Binding an SMI1/KNR4 family protein with a nanobody

A glutamate on a surface loop is the most distinctive residue of this site: in the starting model, its charged side chain lies against several aromatic rings of the binder. The target is an SMI1/KNR4 family protein from Cystobacterineae, possibly one domain of it, and the binder is a nanobody. All structures and outcomes here are computed predictions, with no affinity measurements behind them.

Target sequence: MARYTVRLDTVPTGHSLPPLLADFGKWLGTKTYGSLGYFELSATEVPREWNPEVAERLQRDAVCFLNLPDGSLLALLRFDAEAPPAVVLLGSEGEARTVSSSLEGLLHAIAGGNTDLSDIDEDGDGRQALSDWLDETGVDVPDVADAPDFKVYLAGGA

Starting nanobody: QVQLQESGGGSVQAGGSLRLSCVASGSSFTLANGDWYRQAPGKQRELVAGININGRTRYGDFVKGRFTISRDNAKNTVYLQMDSLKPEDTAVYYCAAFTEDASRTVRFYWGHGTQVTVSS

Modelled complex:
């Protein structure tokens, strides 16, 4: 049976990944593909073709880490240099939205099947294992304000 | 689901004025950023003016106070008033906009473009 693809060991210049993402990737790489939905982990630059009008700014402020089957990406985006990054969707049709205020929140949403991303929320039998892993690893959802809507990023470059 | 339609282009003599309009139409959206770009043959597309969701404006350096961007949210329309036009302003002018739907999803759209021609 196929395992999840994880390519997190090469990170775009100027970016770093949270240690939690590397830990999750190592764990995920041992799991059967589809048990937590359909996606791959890969650390990449925001593609310039995604949305040429904003892509250069996003390449500075964000790093992609998750590929969906339709070509959409999840990225860690710093809305503010002083704030922790949030998780955003960079959609294959040029759409975007905030998915979670944190990586920790995303991982818990995957375990609960409630990310609001249909490819991830597909019926899978691995969610309890992820929930157990999060508990064993001590991953808690931070008590932080909701991340801004993506439109705030568009306005913030003033 | 959203469509942008430019109007107001045409031919004018140097020193003249034109007002471009961009109407956004569709269902269940809010207009976020609205921008005007232009592209002359053989040149790269360049920003002319933008107006963000807070009403804050920005202009390309070549504008030098000659153009004014504005918006009418009740009509989902972005305007570009172009005064003191020069032959080097000749280009296809494109409306571009980000919209937001009820799910907080932002989408980006281009209009089809409208020709502006300035004769000396």
């Amino acid at each position: 049976m196929a395992r999840y693809t994880v390519r997190l060991d090469t990170v775009p210049t100027g970016h770093s990944l949270p240690p939690l993402l590397a830990d999750f990737g190592k764990w995920l790489g041992t799991k059967t593909y589809g048990s937590l939905g359909y996606f791959e982990l890969s650390a990449t630059e925001v593609p310039r073709e995604w949305n040429p009008e904003v892509a250069e700014r996003l390449q500075r402020d964000a790093v992609c880490f998750l590929n969906l089957p339709d070509g959409s990406l999840l990225a860690l985006l710093r809305f503010d240099a002083e704030a922790p990054p949030a998780v955003v969707l960079l959609g294959s049709e040029g759409e975007a939205r905030t998915v979670s205020s944190s990586l920790e929140g995303l991982l818990h949403a995957i375990a609960g099947g409630n990310t609001d991303l249909s490819d991830i929320d597909e019926d899978g039998d691995g969610r309890q294992a992820l929930s157990d892993w999060l508990d064993e690893t001590g991953v808690d959802v931070p008590d932080v304000a909701d991340a801004p809507d993506f439109k705030v990023y568009l306005a913030g470059g003033a | 689901q959203v469509q942008l339609q430019e109007s107001g282009g045409g031919s004018v003599q140097a020193g003249g004025s034109l007002r471009l309009s961009c109407v956004a139409s569709g269902s269940s959206f809010t207009l976020a950023n609205g921008d005007w770009y232009r592209q002359a043959p053989g040149k790269q597309r360049e920003l002319v003016a933008g107006i963000n969701i807070n009403g804050r404006t920005r202009y390309g350096d070549f504008v030098k106070g000659r153009f004014t961007i504005s918006r009418d949210n009740a009509k989902n329309t972005v305007y570009l008033q172009m005064d003191s036009l020069k032959p080097e302003d000749t280009a296809v002018y494109y409306c571009a906009a980000f919209t937001e739907d009820a799910s907080r999803t932002v989408r980006f759209y281009w209009g089809h473009g409208t020709q502006v021609t300035v004769s000396s």

Numbering runs sequentially along each chain, not by an antibody scheme. The glutamate is target E53, which hydrogen-bonds to binder Y37 and lies against binder F108 and W110. The binder's CDR3 loop also reaches a target strand (E95 to R97) and a helix (F150 to A155). Each trial makes swaps in the template, meaning the best design so far, and is compared with it.

Trial 1. The interface after I53T+V106S is plausibly less stable. Binder position 53, in CDR2, grazes target A155 as either residue. In CDR3, S106 keeps the backbone hydrogen bond to target A96 but loses valine's packing against target F150 and K151. A small polar side chain probably fills that space poorly, though the swaps are not separated. The starting design remains the template.

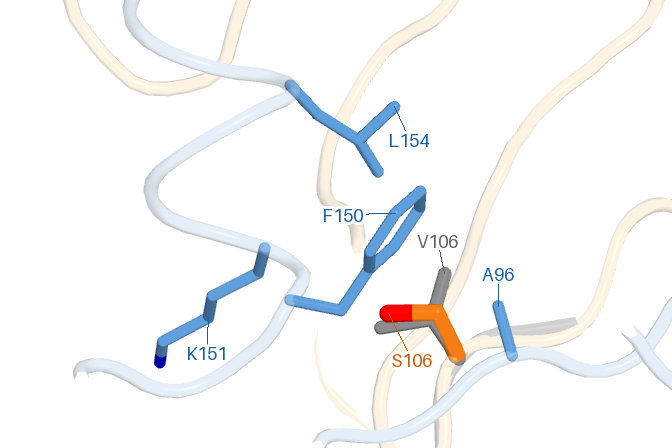
V106S near target A96, F150, K151 and L154, with the old side chain gray, the new one orange and target residues blue. Only one of the repeated predictions is pictured each time, with dashes for its possible hydrogen bonds; the description keeps to bonds found in a majority of the models.

Trial 2. Modelling places E100R+F108K far below the template. No reliable bound pose emerges, so only the old contacts can guide us. Binder E100, in CDR3, forms a salt bridge with target K151, and arginine would put like charges together. Lysine at 108 might seem a good partner for target E53, but it removes the ring that rests there. Either change could be responsible.

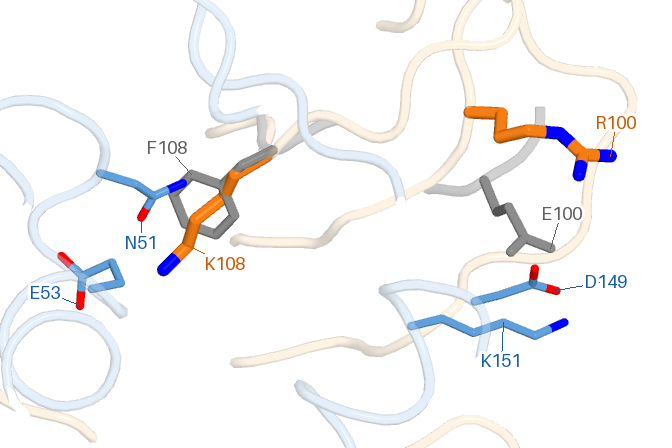
E100R+F108K laid onto the template's pose, near target N51, E53, D149 and K151.

Trial 3. N54R+F108W: predicted binding deteriorates sharply, and the model cannot settle on a complex. Binder N54, in CDR2, only brushes target A155. Tryptophan keeps position 108 aromatic, but its larger ring may not fit beside target E53. The long, charged arginine could also interfere.

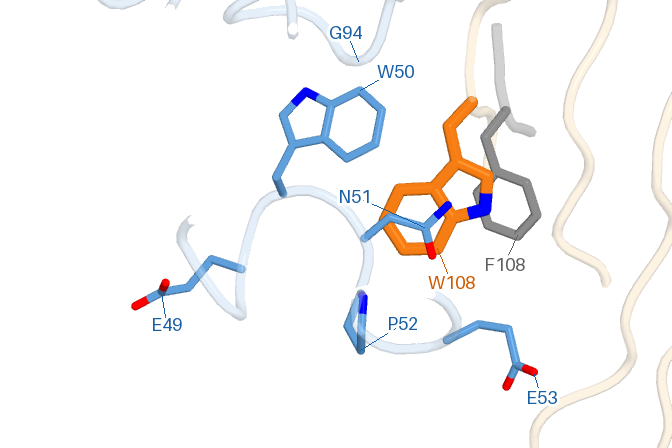
F108W near target N51, P52, E53 and G94.

Trial 4. The interface after F98I+T105E is plausibly much less stable, with no dependable pose. Both positions are in CDR3. Binder F98 lies against target V54 and L154, a hydrophobic patch that isoleucine may cover less well. Binder T105 sits against target E95 and R97, where a glutamate would meet a like charge as well as an opposite one.

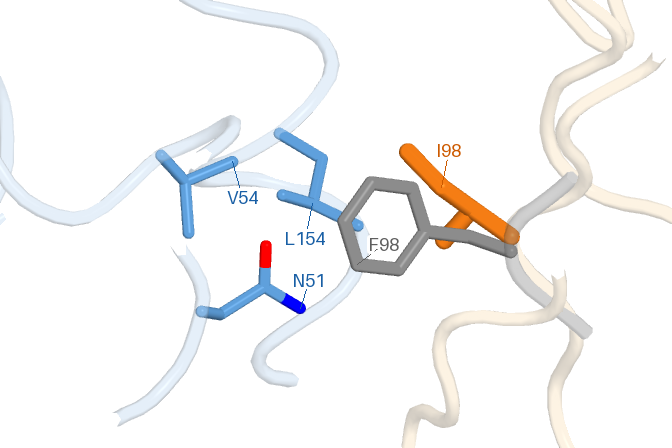
F98I laid onto the template's pose, near target N51, V54 and L154.

Trial 5. Modelling ranks I53P+E100Y far below the template and leaves its placement unresolved. Tyrosine cannot reproduce binder E100's salt bridge to target K151. Proline replaces a residue that just reaches target A155, but it also restricts the backbone and might reshape CDR2.

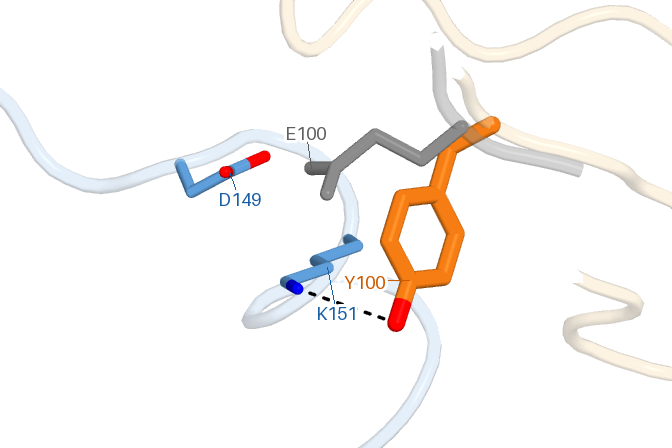
E100Y near target D149 and K151.

Trial 6. F98W+E100R: predicted binding falls steeply, without a trustworthy pose. The charge reversal beside target K151 recurs, now with a larger ring that may crowd target V54 and L154. Because E100R also appears in a poor variant that keeps F98, this result says little about tryptophan itself.

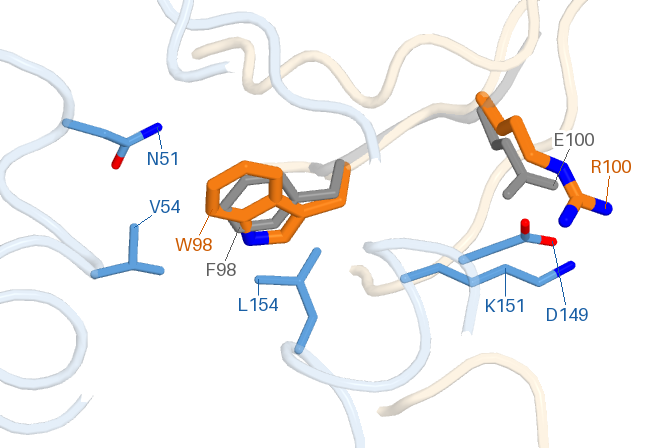
F98W+E100R laid onto the template's pose, near target V54, D149, K151 and L154.

Trial 7. The interface after I53V+E100L is plausibly far less stable, and no clear binding mode appears. Valine only trims a side chain at the fringe, by target A155. Leucine could lie along the hydrocarbon stem of target K151 but cannot pair with its charge, which makes the lost salt bridge the likelier cause.

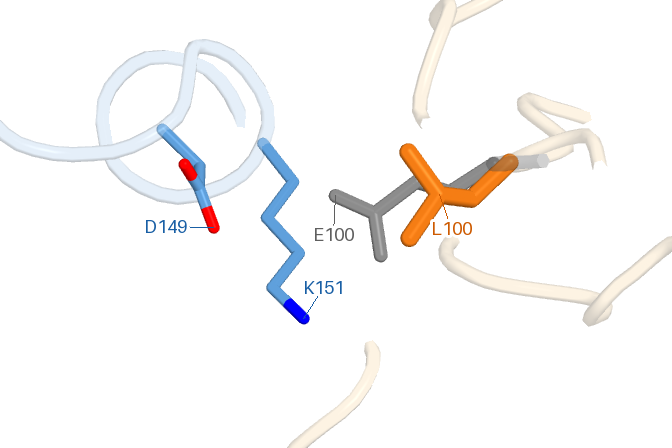
E100L laid onto the template's pose, near target D149 and K151.

Trial 8. Modelling puts R56Q+E100T well below the template, again with no credible complex. Binder R56, in CDR2, has no persistent target contact, so suspicion falls on the short, neutral threonine. E100 sits near the like-charged target D149, yet every variant replacing it fares badly. Its attraction to target K151 seems to outweigh that repulsion.

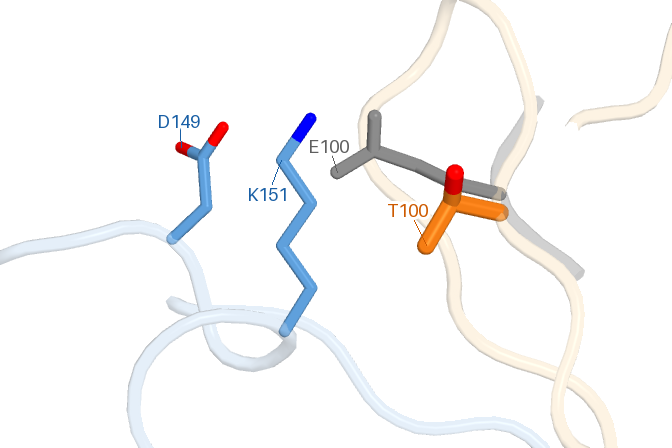
E100T near target D149 and K151.

Trial 9. N52Y+F108R: predicted binding deteriorates greatly, and the pose is uncertain. Binder N52, in CDR2, makes only glancing contact with target A155. Arginine, like lysine earlier, offers target E53 a positive charge in place of a ring. The ring's shape may matter more than charge pairing, although the tyrosine's effect is unknown.

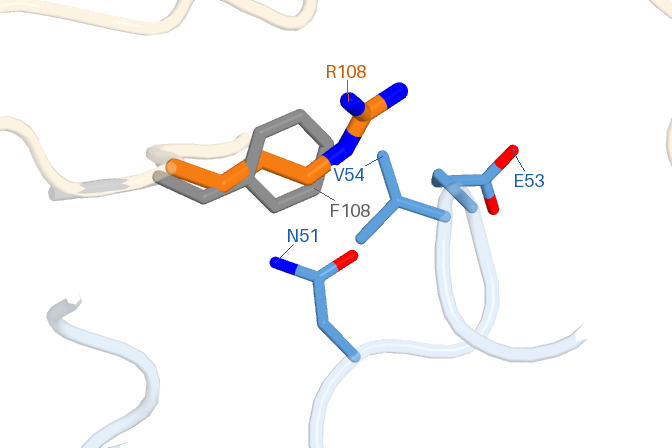
F108R laid onto the template's pose, near target N51, E53 and V54.

Trial 10. The interface after V106D+F108V is plausibly much weaker, with no convincing pose. Aspartate puts a charge where binder V106 nestles against target F150 and K151, and shedding water there is probably costly. Valine at 108 stays hydrophobic but lacks the broad face that meets target E53.

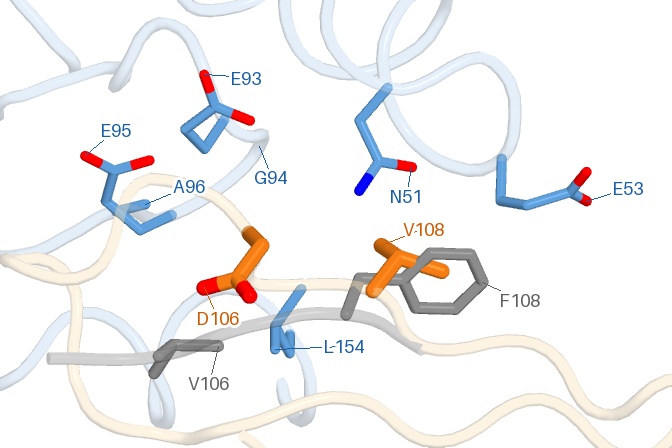
V106D+F108V laid onto the template's pose, near target E53, E95, A96 and L154.

Trial 11. Modelling places R56S+V106E far below the template and finds no firm placement. Binder R56 has no lasting contact to lose, whereas V106 does. Even with target K151 nearby, glutamate appears a poor substitute. Together with serine and aspartate, it suggests that position 106 needs a nonpolar side chain.

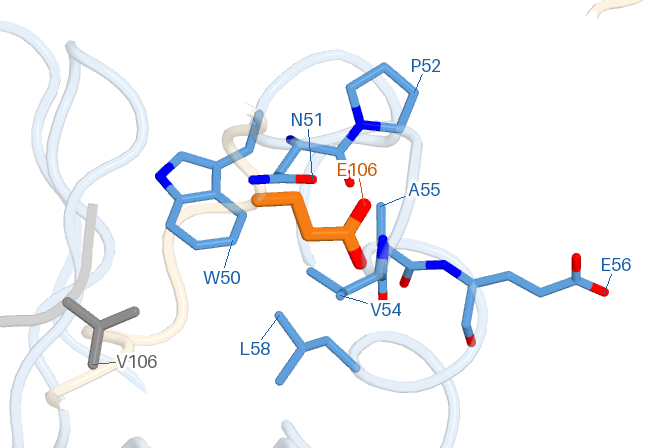
V106E laid onto the template's pose, with target N51, P52, V54 and A55 among the residues drawn.

Trial 12. I53F+R104G: predicted binding improves over the template. Where isoleucine only grazed target A155, binder F53 lies against K151, V152 and A155 on the target helix, and binder N52 now sits snugly against A155 too. In CDR3, glycine gives up R104's salt bridge to target D149 and lightly touches target A96 and R97. Broader nonpolar contact may explain the gain, but glycine's flexibility could also contribute. Both swaps enter the template.

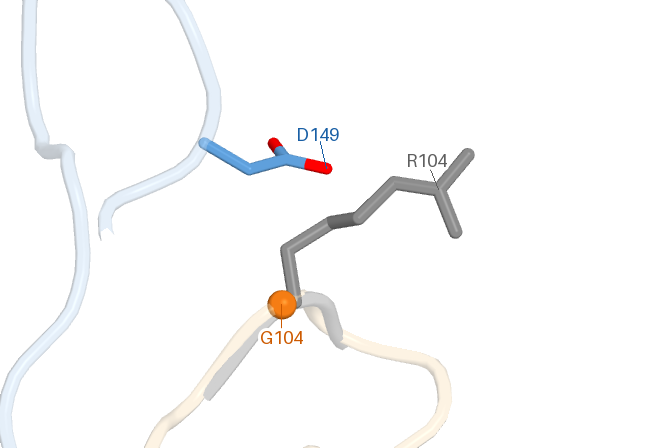
R104G near target D149.

Trial 13. The interface after N52F+R58H is plausibly far less stable, and the model yields no reliable pose. In the new template, binder N52 hydrogen-bonds to the backbone of target A155, which phenylalanine's side chain cannot do. Binder R58, in CDR2, has no regular target contact. These contacts do not establish which swap matters.

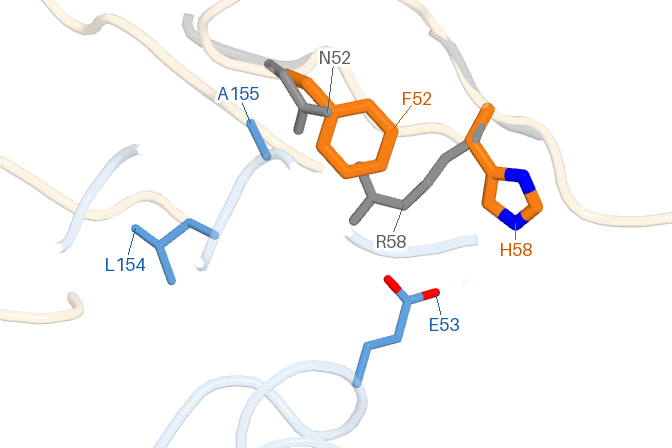
N52F+R58H laid onto the template's pose, near target E53, L154 and A155.

Trial 14. Modelling ranks T99V+T105V far below the template. Each CDR3 swap replaces a hydroxyl with a methyl group. Binder position 99 still makes no consistent target contact, and 105 still lies against target E95 and R97, but binder V106 loses its packing against target K151. So small a change hardly explains so large a drop; the hydroxyls may help shape the loop.

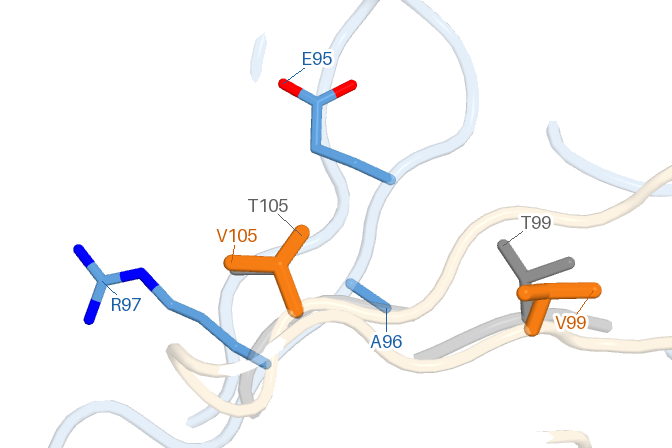
T99V+T105V near target E95, A96 and R97.

Trial 15. N52F+R56S: predicted binding improves on the template. Binder F52 trades the hydrogen bond to target A155 for packing against L154, A155 and A158. Binder R56 brushed A155, and serine brushes both A155 and A158. Across the site, binder Y37 gains a hydrogen bond to target E53 and F108 settles against it, as in the starting design. The ring plausibly suits this nonpolar end of the helix. The drop in trial 13 may therefore reflect R58H, or a need for the smaller residue at 56. Both swaps are carried forward.

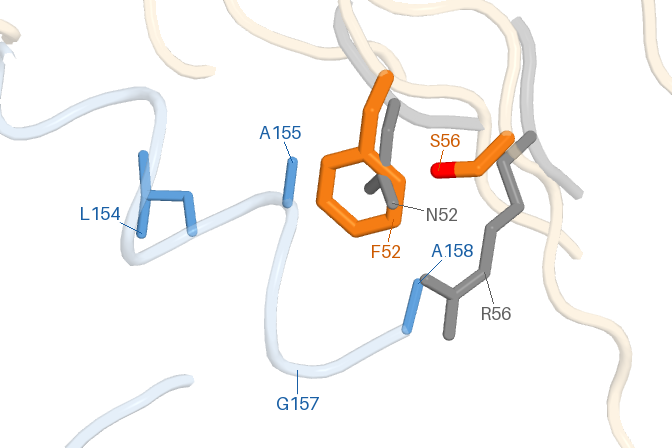
N52F+R56S near target L154, A155, G157 and A158.

Trial 16. The interface after N54G+F108Y is plausibly much less stable, with the pose left in doubt. Tyrosine adds only a hydroxyl to the ring against target E53, but there may be no room for it. Glycine removes a side chain that skims target A155 and could loosen CDR2. The template is unchanged.

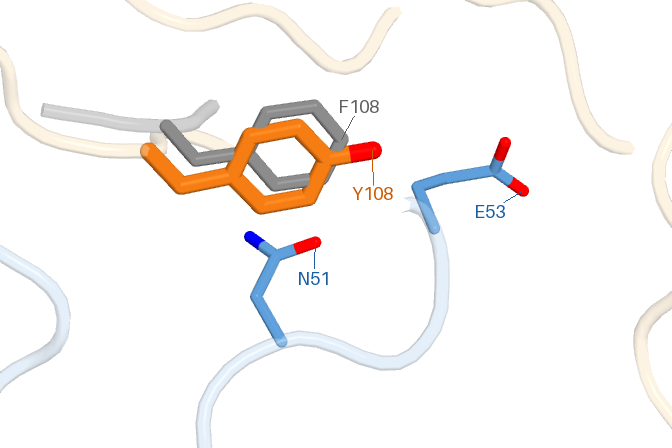
F108Y near target N51 and E53.

The best design overall comes from trial 15 and carries N52F+I53F+R56S+R104G. It is predicted to bind far better than the start, with a confidently modelled interface.

Final nanobody: QVQLQESGGGSVQAGGSLRLSCVASGSSFTLANGDWYRQAPGKQRELVAGIFFNGSTRYGDFVKGRFTISRDNAKNTVYLQMDSLKPEDTAVYYCAAFTEDASGTVRFYWGHGTQVTVSS

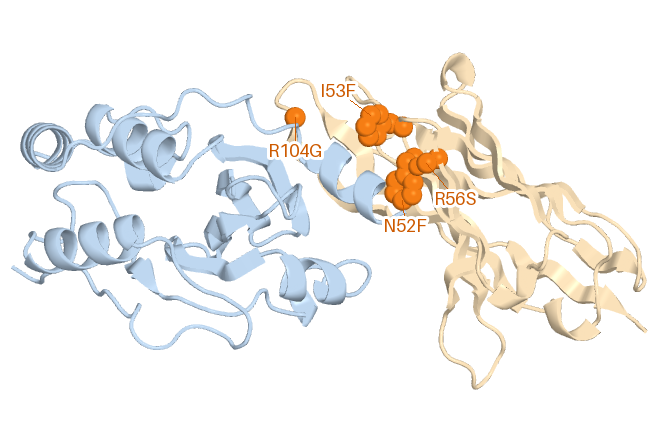
The whole final complex, with the target pale blue, the binder pale orange and side chains that differ from the start as orange spheres.

What does this target want? Along its helix, the predictions favor nonpolar cover: binder F52 and F53 over the stretch from target K151 to A158, F98 against V54 and L154, and V106 against F150 and K151. V106 also holds the target strand by a backbone hydrogen bond to A96, while binder T105 and R107 lie against E95. Target K151 appears to need the acidic partner E100. Target E53 is held by the binder's F108 and framework residues Y37 and W110, with a salt bridge from framework R45 in the final model. A small serine at binder 56 is accommodated, and the salt bridge from 104 is dispensable alongside F53.

The predictions argue against replacing binder E100, making 106 polar or charged, changing the ring at 98 or 108, or turning both T99 and T105 into valine. Every swap is tested with a partner, so these preferences remain inferences, strongest where different substitutions point the same way.